Scientist: The target is a DUF2538 family protein from an unclassified Paenibacillus: MYFYNEYHQFNFHVMLEKYPIAQQNAEYRVACYIVAHPEIYEKATRKSWENIFDEWMDTEDFSRGIQLLIDLGLHLYGGGFHRFDLLYGIETWDIGNYSVFKQACEIRKSFA

The starting antibody Fv is: VH: EVQLVESGGGLVKPGGSLKLSCAASGFKVRKYLMSWVRQTPEKRLEWVAMILAKEDDGYYPDSVKGRFTISRDNAKNTLYLQMSSLRSEDTAMYYCARLDANGVIAYWGQGTLVTVSS VL: DIQMTQSPASQSASLGESVTITCLASQTISFRLAWYQQKPGKSPQLLIYAAIILKDGVPSRFSGSGSGTKFSFKISSLQAEDFVSYYCQQNRNRPLTFGGGTKLEIK

This is the structural model for those sequences.
């Protein structure tokens, strides 16, 4: 499994402990994987939130590339309730975040 | 504290129009999935409109598509449901709803009653 | 469209008993099911989401189970305040659809 760095991997295991459904559900697993990204995780966990995607998405600031990863996660997690512009994502991400996108798709596909 | 307060319900004749309002506090309506859900006299719950976070596009079931329009005024932090060509089967308690990222209704207003009758 | 078939439509039970309510989806909805409680004269309130997760503050006597097409909602050790109406809702696809409801009545 690809991780952006060692903190991403550590954060992912913490997320799986907090949201055990993600160990058996690809939609929740991909949400945990995205939110575990170090630049997301630091801001998303400043408070304890009930939901993986919660009000921190609106109260915290993110770079364009990181916002696009959040949007991707919402799209893969929330089904048809969240639009995502794939071309804009591909054109914006550096190679590390592009690799996060590919791994997120693999995680979500595991439930197909 | 999240609060949703509906208003604008009332008695209207078939073919008439009515505009419902939902005043929101404790959050910004622009930033969330918002919906209208109605409960018929038979106690059936029916989803009737959804507006996506940060977008203005409305989504509707076939039963109301073309007759109902969901919108919001971000400056007033208010959600609207414009209803037209009303039918007797549109008689219901109409609830404003804030959805979570998955489309689960996390917060409901208290409702406003719409009665469509001759 | 995804149809939700909820049963039973009504159920009588005594204080301290357990009851189970069932929802069937016309196609797979994964874990995308919520359960709501509605007291008379009030709006519905969320109890369970993702089929199995209790919303914060909901008593542990409430539980949900199932995935795919068949889902169950259980109340253990019924309290007087539990004799109200319950609805399931699928959140897999628009249109969002609800079960027909179950009214729980005290014997």
């Amino acid at each position: 499994m690809y991780f952006y760095n060692e903190y991403h991997q550590f954060n992912f295991h913490v997320m799986l402990e907090k949201y055990p459904i993600a160990q058996q559900n690809a939609e929740y697993r991909v949400a945990c994987y995205i939110v575990a990204h170090p630049e997301i995780y630091e801001k998303a966990t400043r408070k304890s939130w009930e939901n993986i995607f919660d009000e921190w998405m609106d109260t915290e600031d993110f770079s364009r590339g990181i916002q696009l990863l959040i949007d991707l996660g919402l799209h893969l997690y929330g089904g048809g309730f969240h639009r995502f512009d794939l071309l804009y994502g591909i054109e914006t991400w550096d190679i590390g975040n592009y690799s996060v996108f590919k791994q997120a798709c693999e995680i979500r596909k595991s439930f197909a | 504290e999240v609060q949703l307060v509906e208003s604008g319900g009332g008695l209207v004749k078939p073919g008439g129009s009515l505009k419902l309002s939902c005043a929101a506090s404790g959050f910004k309506v622009r930033k969330y999935l918002m919906s209208w859900v109605r409960q018929t006299p038979e106690k059936r719950l029916e989803w009737v409109a959804m507006i996506l976070a940060k977008e203005d596009d409305g989504y509707y079931p076939d039963s109301v598509k073309g007759r109902f329009t969901i919108s919001r005024d971000n400056a007033k932090n208010t959600l609207y449901l414009q209803m037209s060509s009303l039918r007797s089967e549109d008689t219901a308690m109409y609830y404003c709803a804030r959805l979570d990222a998955n489309g689960v209704i996390a917060y409901w207003g208290q409702g406003t009653l719409v009665t469509v009758s001759s | 469209d995804i149809q939700m078939t909820q049963s039973p439509a009504s159920q009588s039970a005594s204080l301290g008993e357990s009851v189970t309510i069932t929802c069937l989806a016309s196609q797979t909805i994964s874990f995308r099911l919520a359960w709501y409680q509605q007291k008379p004269g009030k709006s519905p309130q969320l109890l369970i989401y993702a089929a199995i997760i209790l919303k914060d503050g909901v008593p542990s006597r409430f539980s949900g189970s199932g995935s795919g097409t068949k889902f169950s909602f259980k109340i253990s050790s019924l309290q007087a305040e539990d004799f109200v109406s319950y609805y399931c809702q699928q959140n897999r696809n628009r249109p969002l659809t609800f079960g027909g409801g179950t009214k729980l009545e005290i014997k």

Where do they meet?

Colleague: Both chains surround F81, in a target loop, and reach helical I21, Y28 and Y77, plus acidic E27, E50, E55 and D58. Target residues go unprefixed; H: and L: mark the heavy and light chains, each numbered sequentially. All structures and binding verdicts here are computed, not measured.

Scientist: Take A to H at H:101 and L to Y at L:54. The alanine rests on Y77 and makes a backbone hydrogen bond to H82; the leucine grazes E50. With only these swaps, would binding stay the same?

Colleague: No, it is predicted to decrease. The histidine keeps the bond but trades Y77 for M57, L74 and H82, while the tyrosine still grazes E50. Leaving Y77 may hurt, though neither swap is isolated. The start remains the incumbent, our best so far.

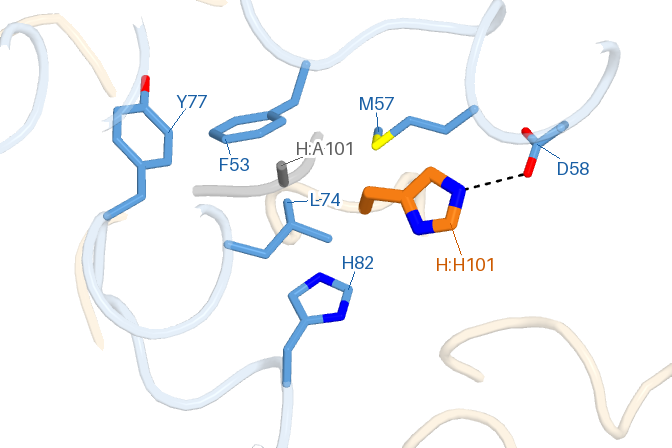
A to H at H:101 near Y77 and H82, with the old side chain gray, the new orange and target residues blue. Only one of the repeated predictions is pictured each time, with dashes for its possible hydrogen bonds; a bond that most other predictions lack is treated as absent in the text.

Scientist: H:Y32 brushes E55 and D58, and L:I52 sits against I21. Does Y to K at H:32 with I to P at L:52 do anything?

Colleague: Yes, it weakens predicted binding. The lysine forms salt bridges with both acids, but the proline leaves I21 and H:N102 loses its hydrogen bond to Y77. Proline may distort CDR-L2.

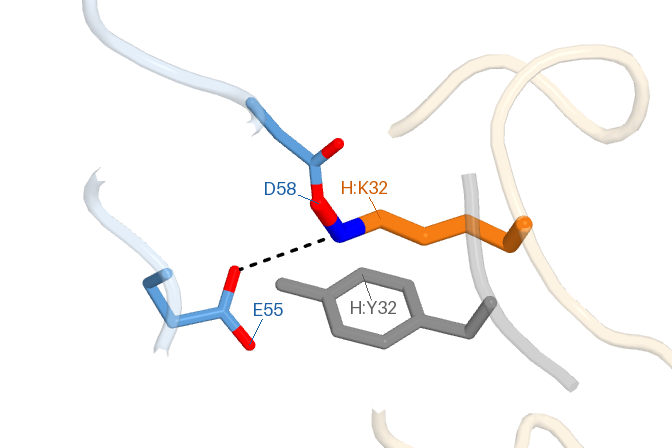
Y to K at H:32, beside E55 and D58.

Scientist: Pair Y to K at H:32 with L to Y at H:52, where leucine leans on F81. The consequence?

Colleague: Decline, as modelled. The lysine pairs with D58 and the tyrosine touches F81 and R83, so the contacts don't explain it.

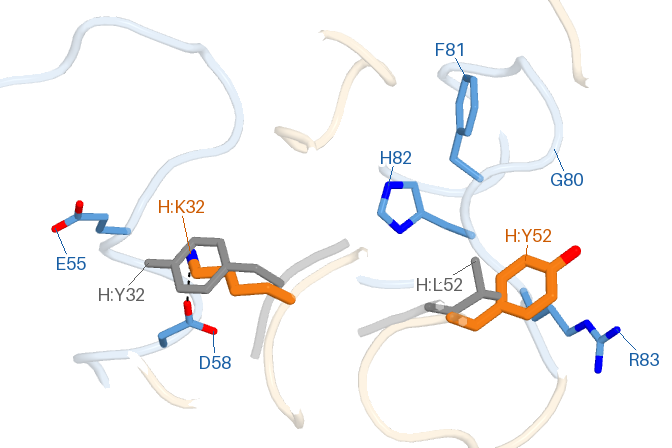
L to Y at H:52 and Y to K at H:32, with D58, F81 and R83.

Scientist: What is expected from D to T at H:100, a CDR-H3 residue without lasting target contact?

Colleague: Probably unchanged binding. Threonine only skims N51, and gains at D58 may offset losses at H82 and N25.

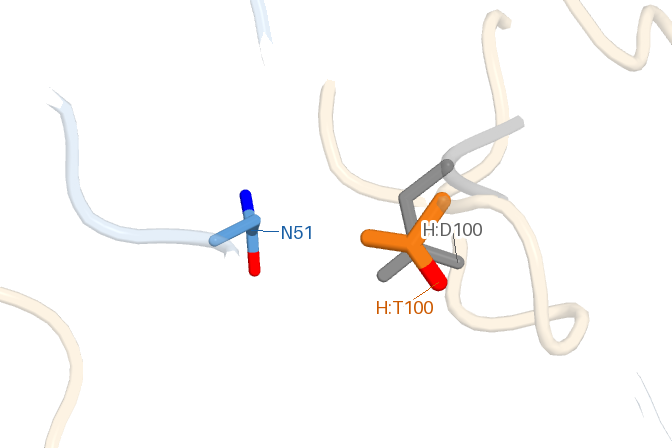
D to T at H:100, near N51.

Scientist: H:D57 lightly touches R83. Is D to G there favourable or unfavourable?

Colleague: Neither; it looks neutral in the prediction. Glycine makes no stable contact, suggesting the aspartate contributes little here.

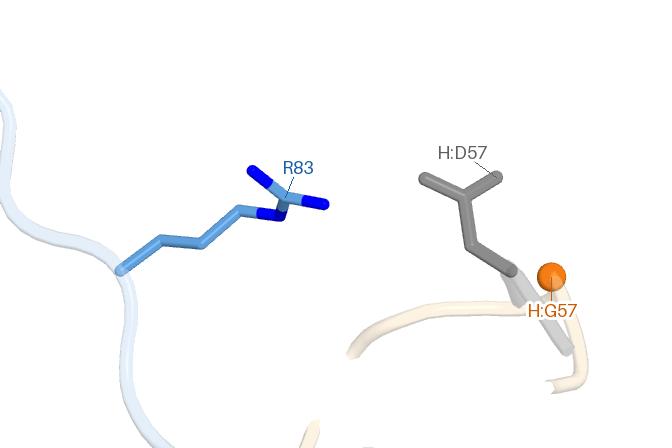
D to G at H:57, near R83.

Scientist: L:F31 lies against I21 and N25. Would binding hold steady with F to Y there alone?

Colleague: Yes, it is expected to. Tyrosine loses N25 but keeps I21, which either aromatic ring seems able to cover.

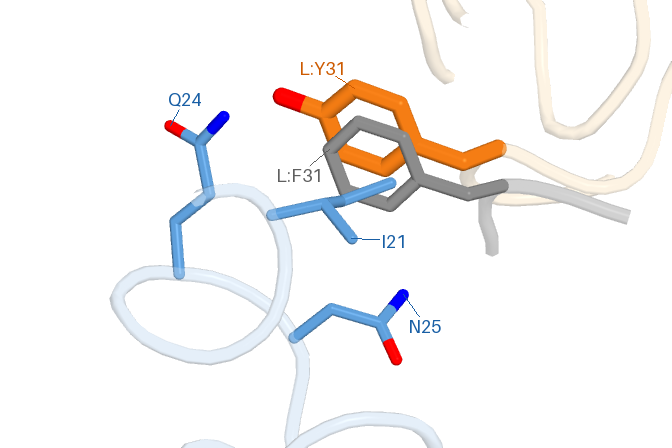
F to Y at L:31, with I21, Q24 and N25.

Scientist: H:M50 and L:R94 both touch F81, and the arginine hydrogen-bonds to G80's backbone. Does M to Y at H:50 with R to L at L:94 matter?

Colleague: Yes, modelled binding weakens. Both replacements still meet F81, but leucine's side chain cannot bond to G80. That is a plausible cause, though the bulkier tyrosine could contribute.

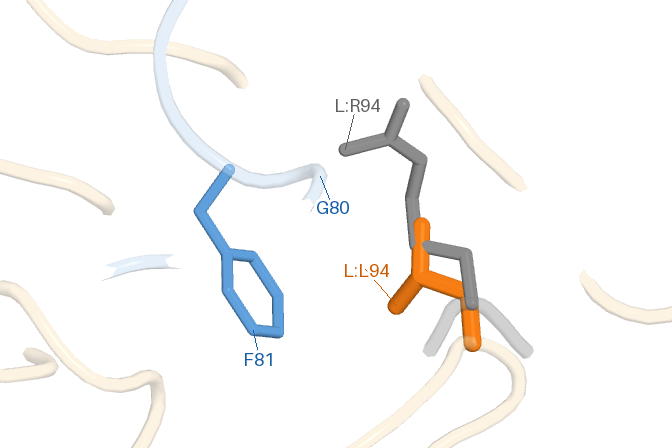
R to L at L:94, beside G80 and F81.

Scientist: Framework residue L:Y49 rests against E50 and hydrogen-bonds to it. A verdict on Y to K there?

Colleague: Decline, by prediction. Despite its charge, lysine bonds to N51 instead, and the salt bridge from H:R98 to E55 disappears. The rigid ring probably positions a donor for E50 better.

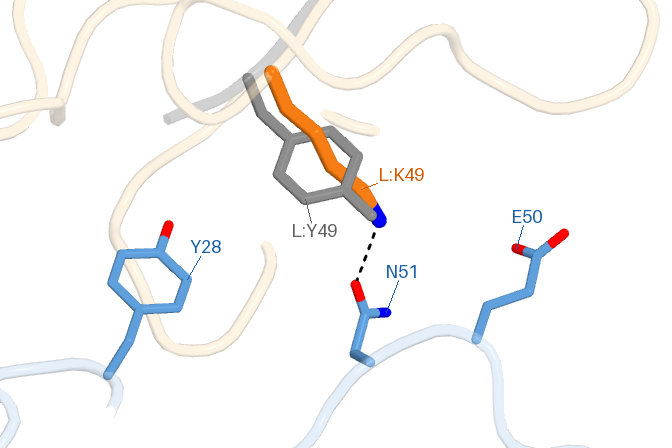
Y to K at L:49, with Y28, E50 and N51.

Scientist: In CDR-H1, H:K31 lies against D58. What should K to R there bring?

Colleague: Probably no change in computed binding. Arginine adds a salt bridge to D58 and a bond to its backbone, but L:F31 leaves I21 and N25, perhaps cancelling the gain.

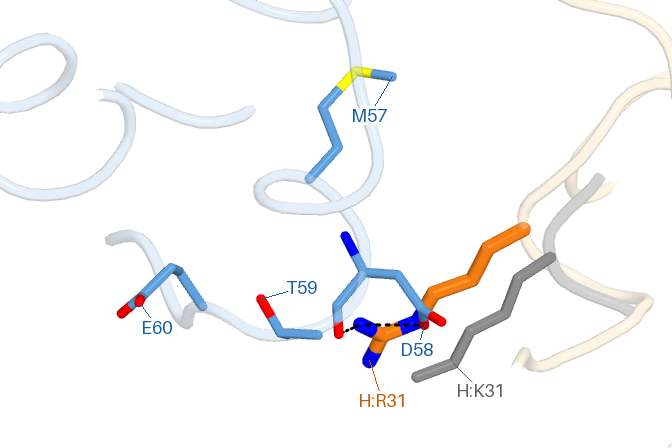
K to R at H:31, near M57 and D58.

Scientist: Is R to D at L:94, the arginine touching G80 and F81, favourable or unfavourable?

Colleague: Strongly unfavourable, as predicted. Aspartate holds neither residue. It is short and cannot donate to a backbone carbonyl; together with the leucine design, this suggests the G80 bond matters, with F81 packing adding to it.

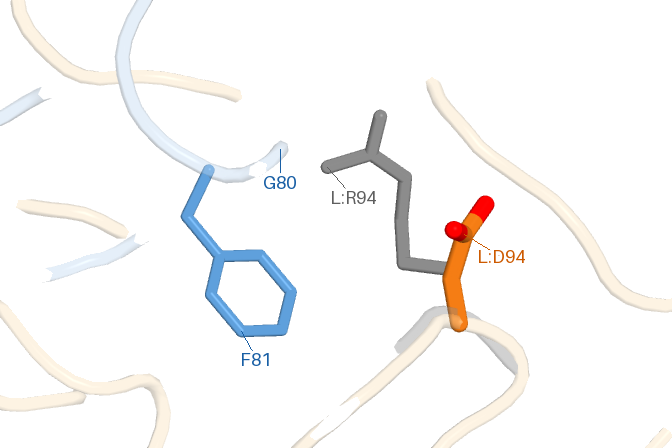
R to D at L:94, beside G80 and F81.

Scientist: H:Y32 grazes E55 and D58, while H:L33 meets F81 and H82. With just Y to S at H:32 and L to M at H:33, would binding stay level?

Colleague: No, it is expected to fall. Serine loses touch with the target, and methionine retains only F81. Thinner CDR-H1 packing may be responsible, through either swap.

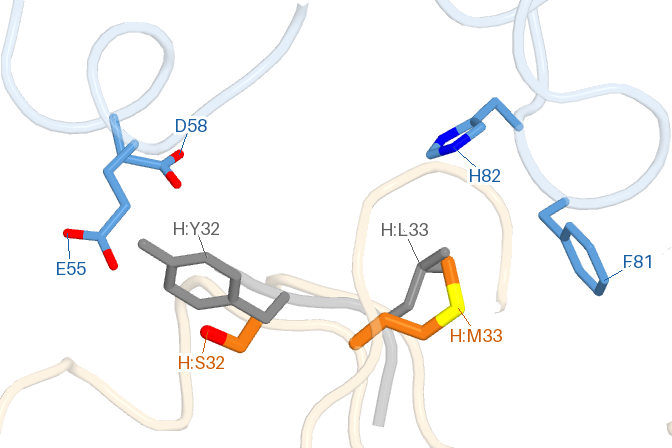
Y to S at H:32 and L to M at H:33, with E55, D58, F81 and H82.

Scientist: H:L52 presses on F81, which L:N91 only brushes. Does L to M at H:52 with N to P at L:91 have any effect?

Colleague: Yes, predicted binding weakens greatly. Methionine reaches F81 and H82, and proline still brushes F81, but hydrogen bonds from L:R32 to Y77 and L:Y49 to E50 vanish. Proline might reshape CDR-L3, though this design cannot separate the swaps.

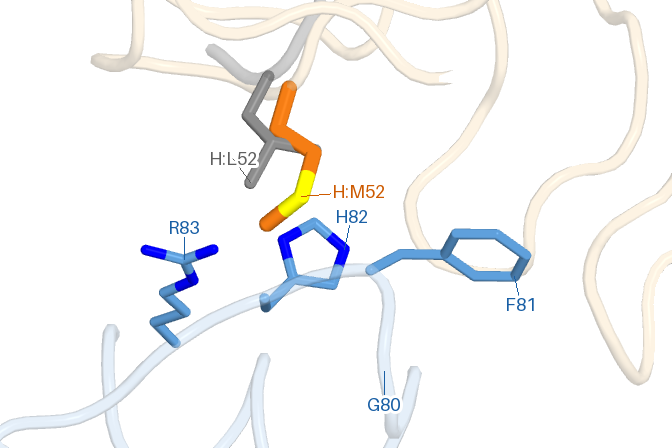
L to M at H:52, near F81 and H82.

Scientist: What follows from D to E at H:57, where aspartate skims R83?

Colleague: Nothing, in predicted binding. The longer glutamate forms a salt bridge with R83, but such pairs may barely repay the cost of shedding water.

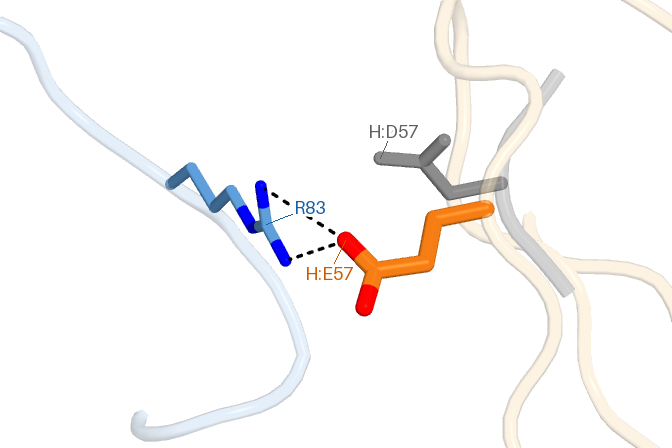
D to E at H:57, beside R83.

Scientist: H:Y59 hydrogen-bonds to R83, as L:Y49 does to E50. What is expected of Y to W at H:59 with Y to T at L:49?

Colleague: Probably diminished binding, so the start is still the incumbent. Tryptophan only grazes R83 and threonine loses E50. Either loss could matter, and the second echoes the lysine at L:49.

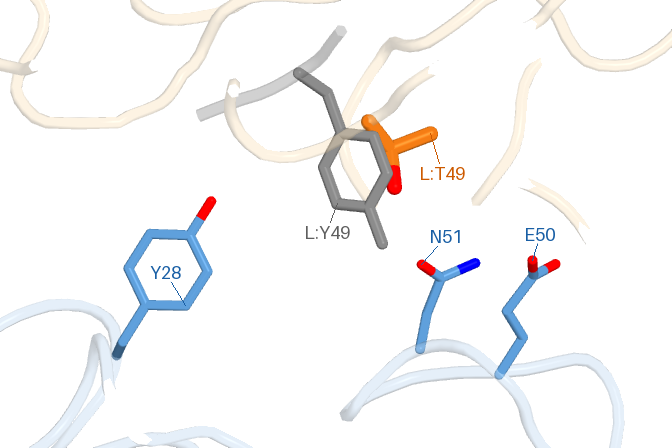
Y to T at L:49, with Y28, E50 and N51.

Scientist: H:N102 touches and hydrogen-bonds to Y77; L:K55 brushes E50. Is N to Q at H:102 with K to R at L:55 favourable or unfavourable?

Colleague: Favourable in the prediction, and both swaps enter the new incumbent. Glutamine stays against Y77, bonds to its backbone and also bonds to E27, while arginine merely brushes E50. Glutamine's extra reach is a plausible reason, but neither swap is tested alone.

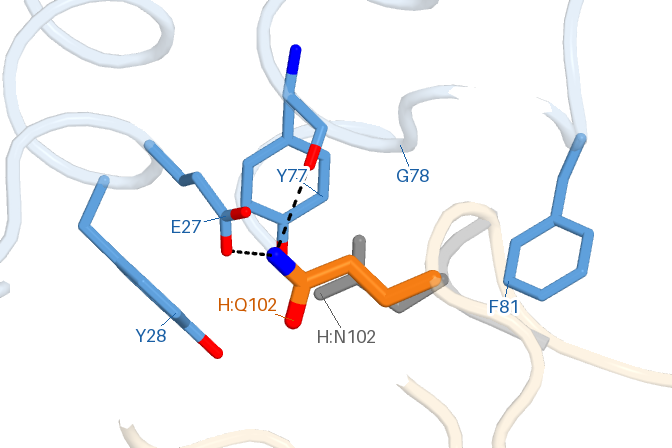
N to Q at H:102, with E27 and Y77.

Scientist: Here H:K54 grazes Q67 and D71, and L:L96 rests on F81. Would K to Y at H:54 with L to N at L:96 leave binding the same?

Colleague: Yes, about the same as modelled, so neither is kept. Tyrosine finds no steady partner and asparagine only skims F81. The other residues around F81 may suffice.

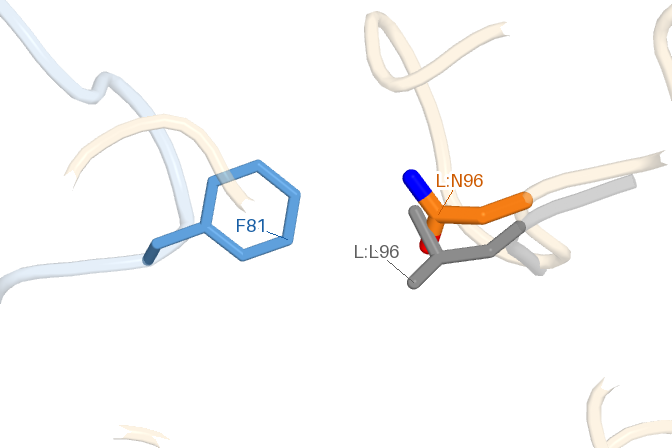
L to N at L:96, beside F81.

Scientist: H:Y32 now lies against D58 and hydrogen-bonds to it. Does Y to H there do anything?

Colleague: Not really; it is predicted to be neutral, and the incumbent stands. Histidine preserves both interactions, presumably because it too is a polar ring.

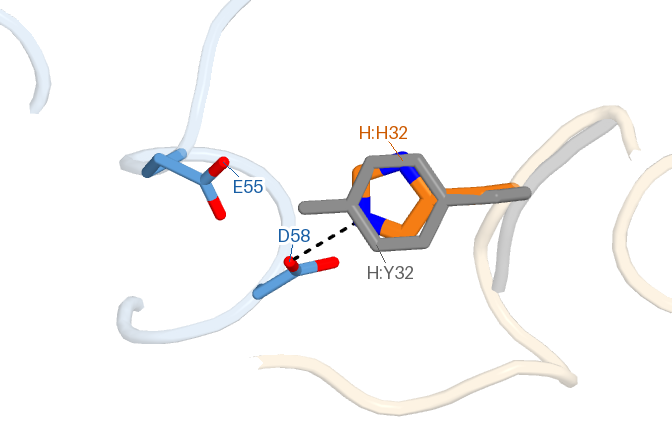
Y to H at H:32, with E55 and D58.

Scientist: In the incumbent, L:R92 just grazes F81. A verdict on R to K at this CDR-L3 position?

Colleague: Improvement, as computed, and the swap is kept. Lysine only brushes E27 and F81, so its own contacts explain little. The benefit may be indirect: H:K31 gains a salt bridge to D58 and L:Y49 a bond to N51, although H:Y32 loses its D58 bond.

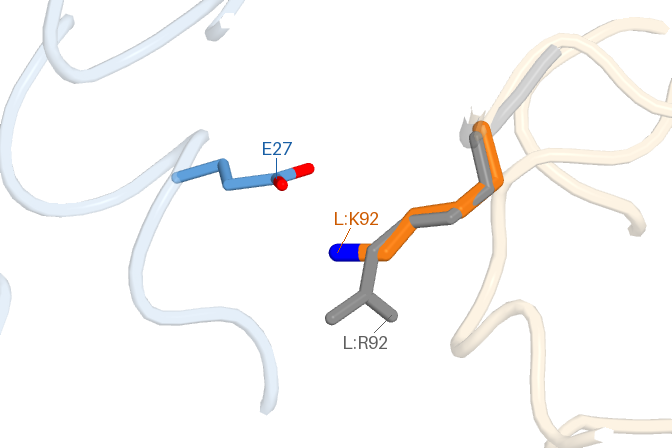
R to K at L:92, near E27.

Scientist: Which design is best overall?

Colleague: The one combining N to Q at H:102, K to R at L:55 and R to K at L:92. It is predicted to bind far better than the start, with a confidently modelled interface: VH: EVQLVESGGGLVKPGGSLKLSCAASGFKVRKYLMSWVRQTPEKRLEWVAMILAKEDDGYYPDSVKGRFTISRDNAKNTLYLQMSSLRSEDTAMYYCARLDAQGVIAYWGQGTLVTVSS VL: DIQMTQSPASQSASLGESVTITCLASQTISFRLAWYQQKPGKSPQLLIYAAIILRDGVPSRFSGSGSGTKFSFKISSLQAEDFVSYYCQQNKNRPLTFGGGTKLEIK

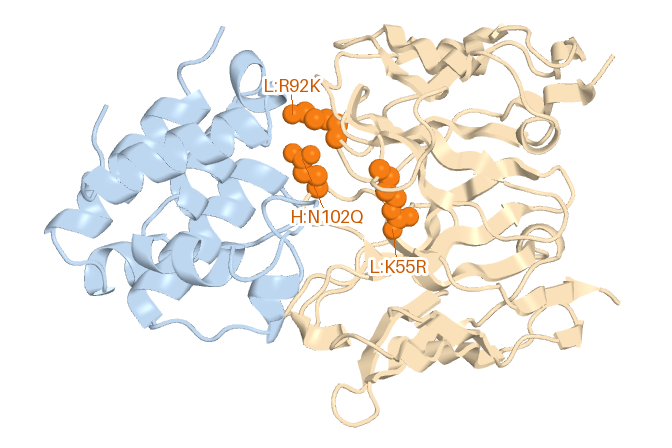
The final complex, with the target pale blue, the binder pale orange and side chains differing from the start as orange spheres.

Scientist: So what does this target want from a binder?

Colleague: The predictions favour aliphatic side chains around F81, from H:L33, H:M50 and H:L52, with L:96 apparently more forgiving. L:94 suits a long hydrogen-bond donor that reaches G80's backbone, and L:49 a tyrosine against E50. At Y77, the best design keeps a small H:A101 beside H:Q102, whose amide also reaches E27. Hydrophobic light-chain residues cover I21 and Y28, while basic H:K31, H:R98 and L:R32 meet D58, E55 and E27. Lysine is preferred to arginine at L:92.

They argue against aspartate at L:94 and against replacing L:Y49. More tentatively, since the swaps come in pairs, they disfavour proline at L:52 or L:91 and losing the ring at H:32. An added salt bridge is not enough by itself, so they favour conservative swaps that preserve the existing packing and hydrogen bonds.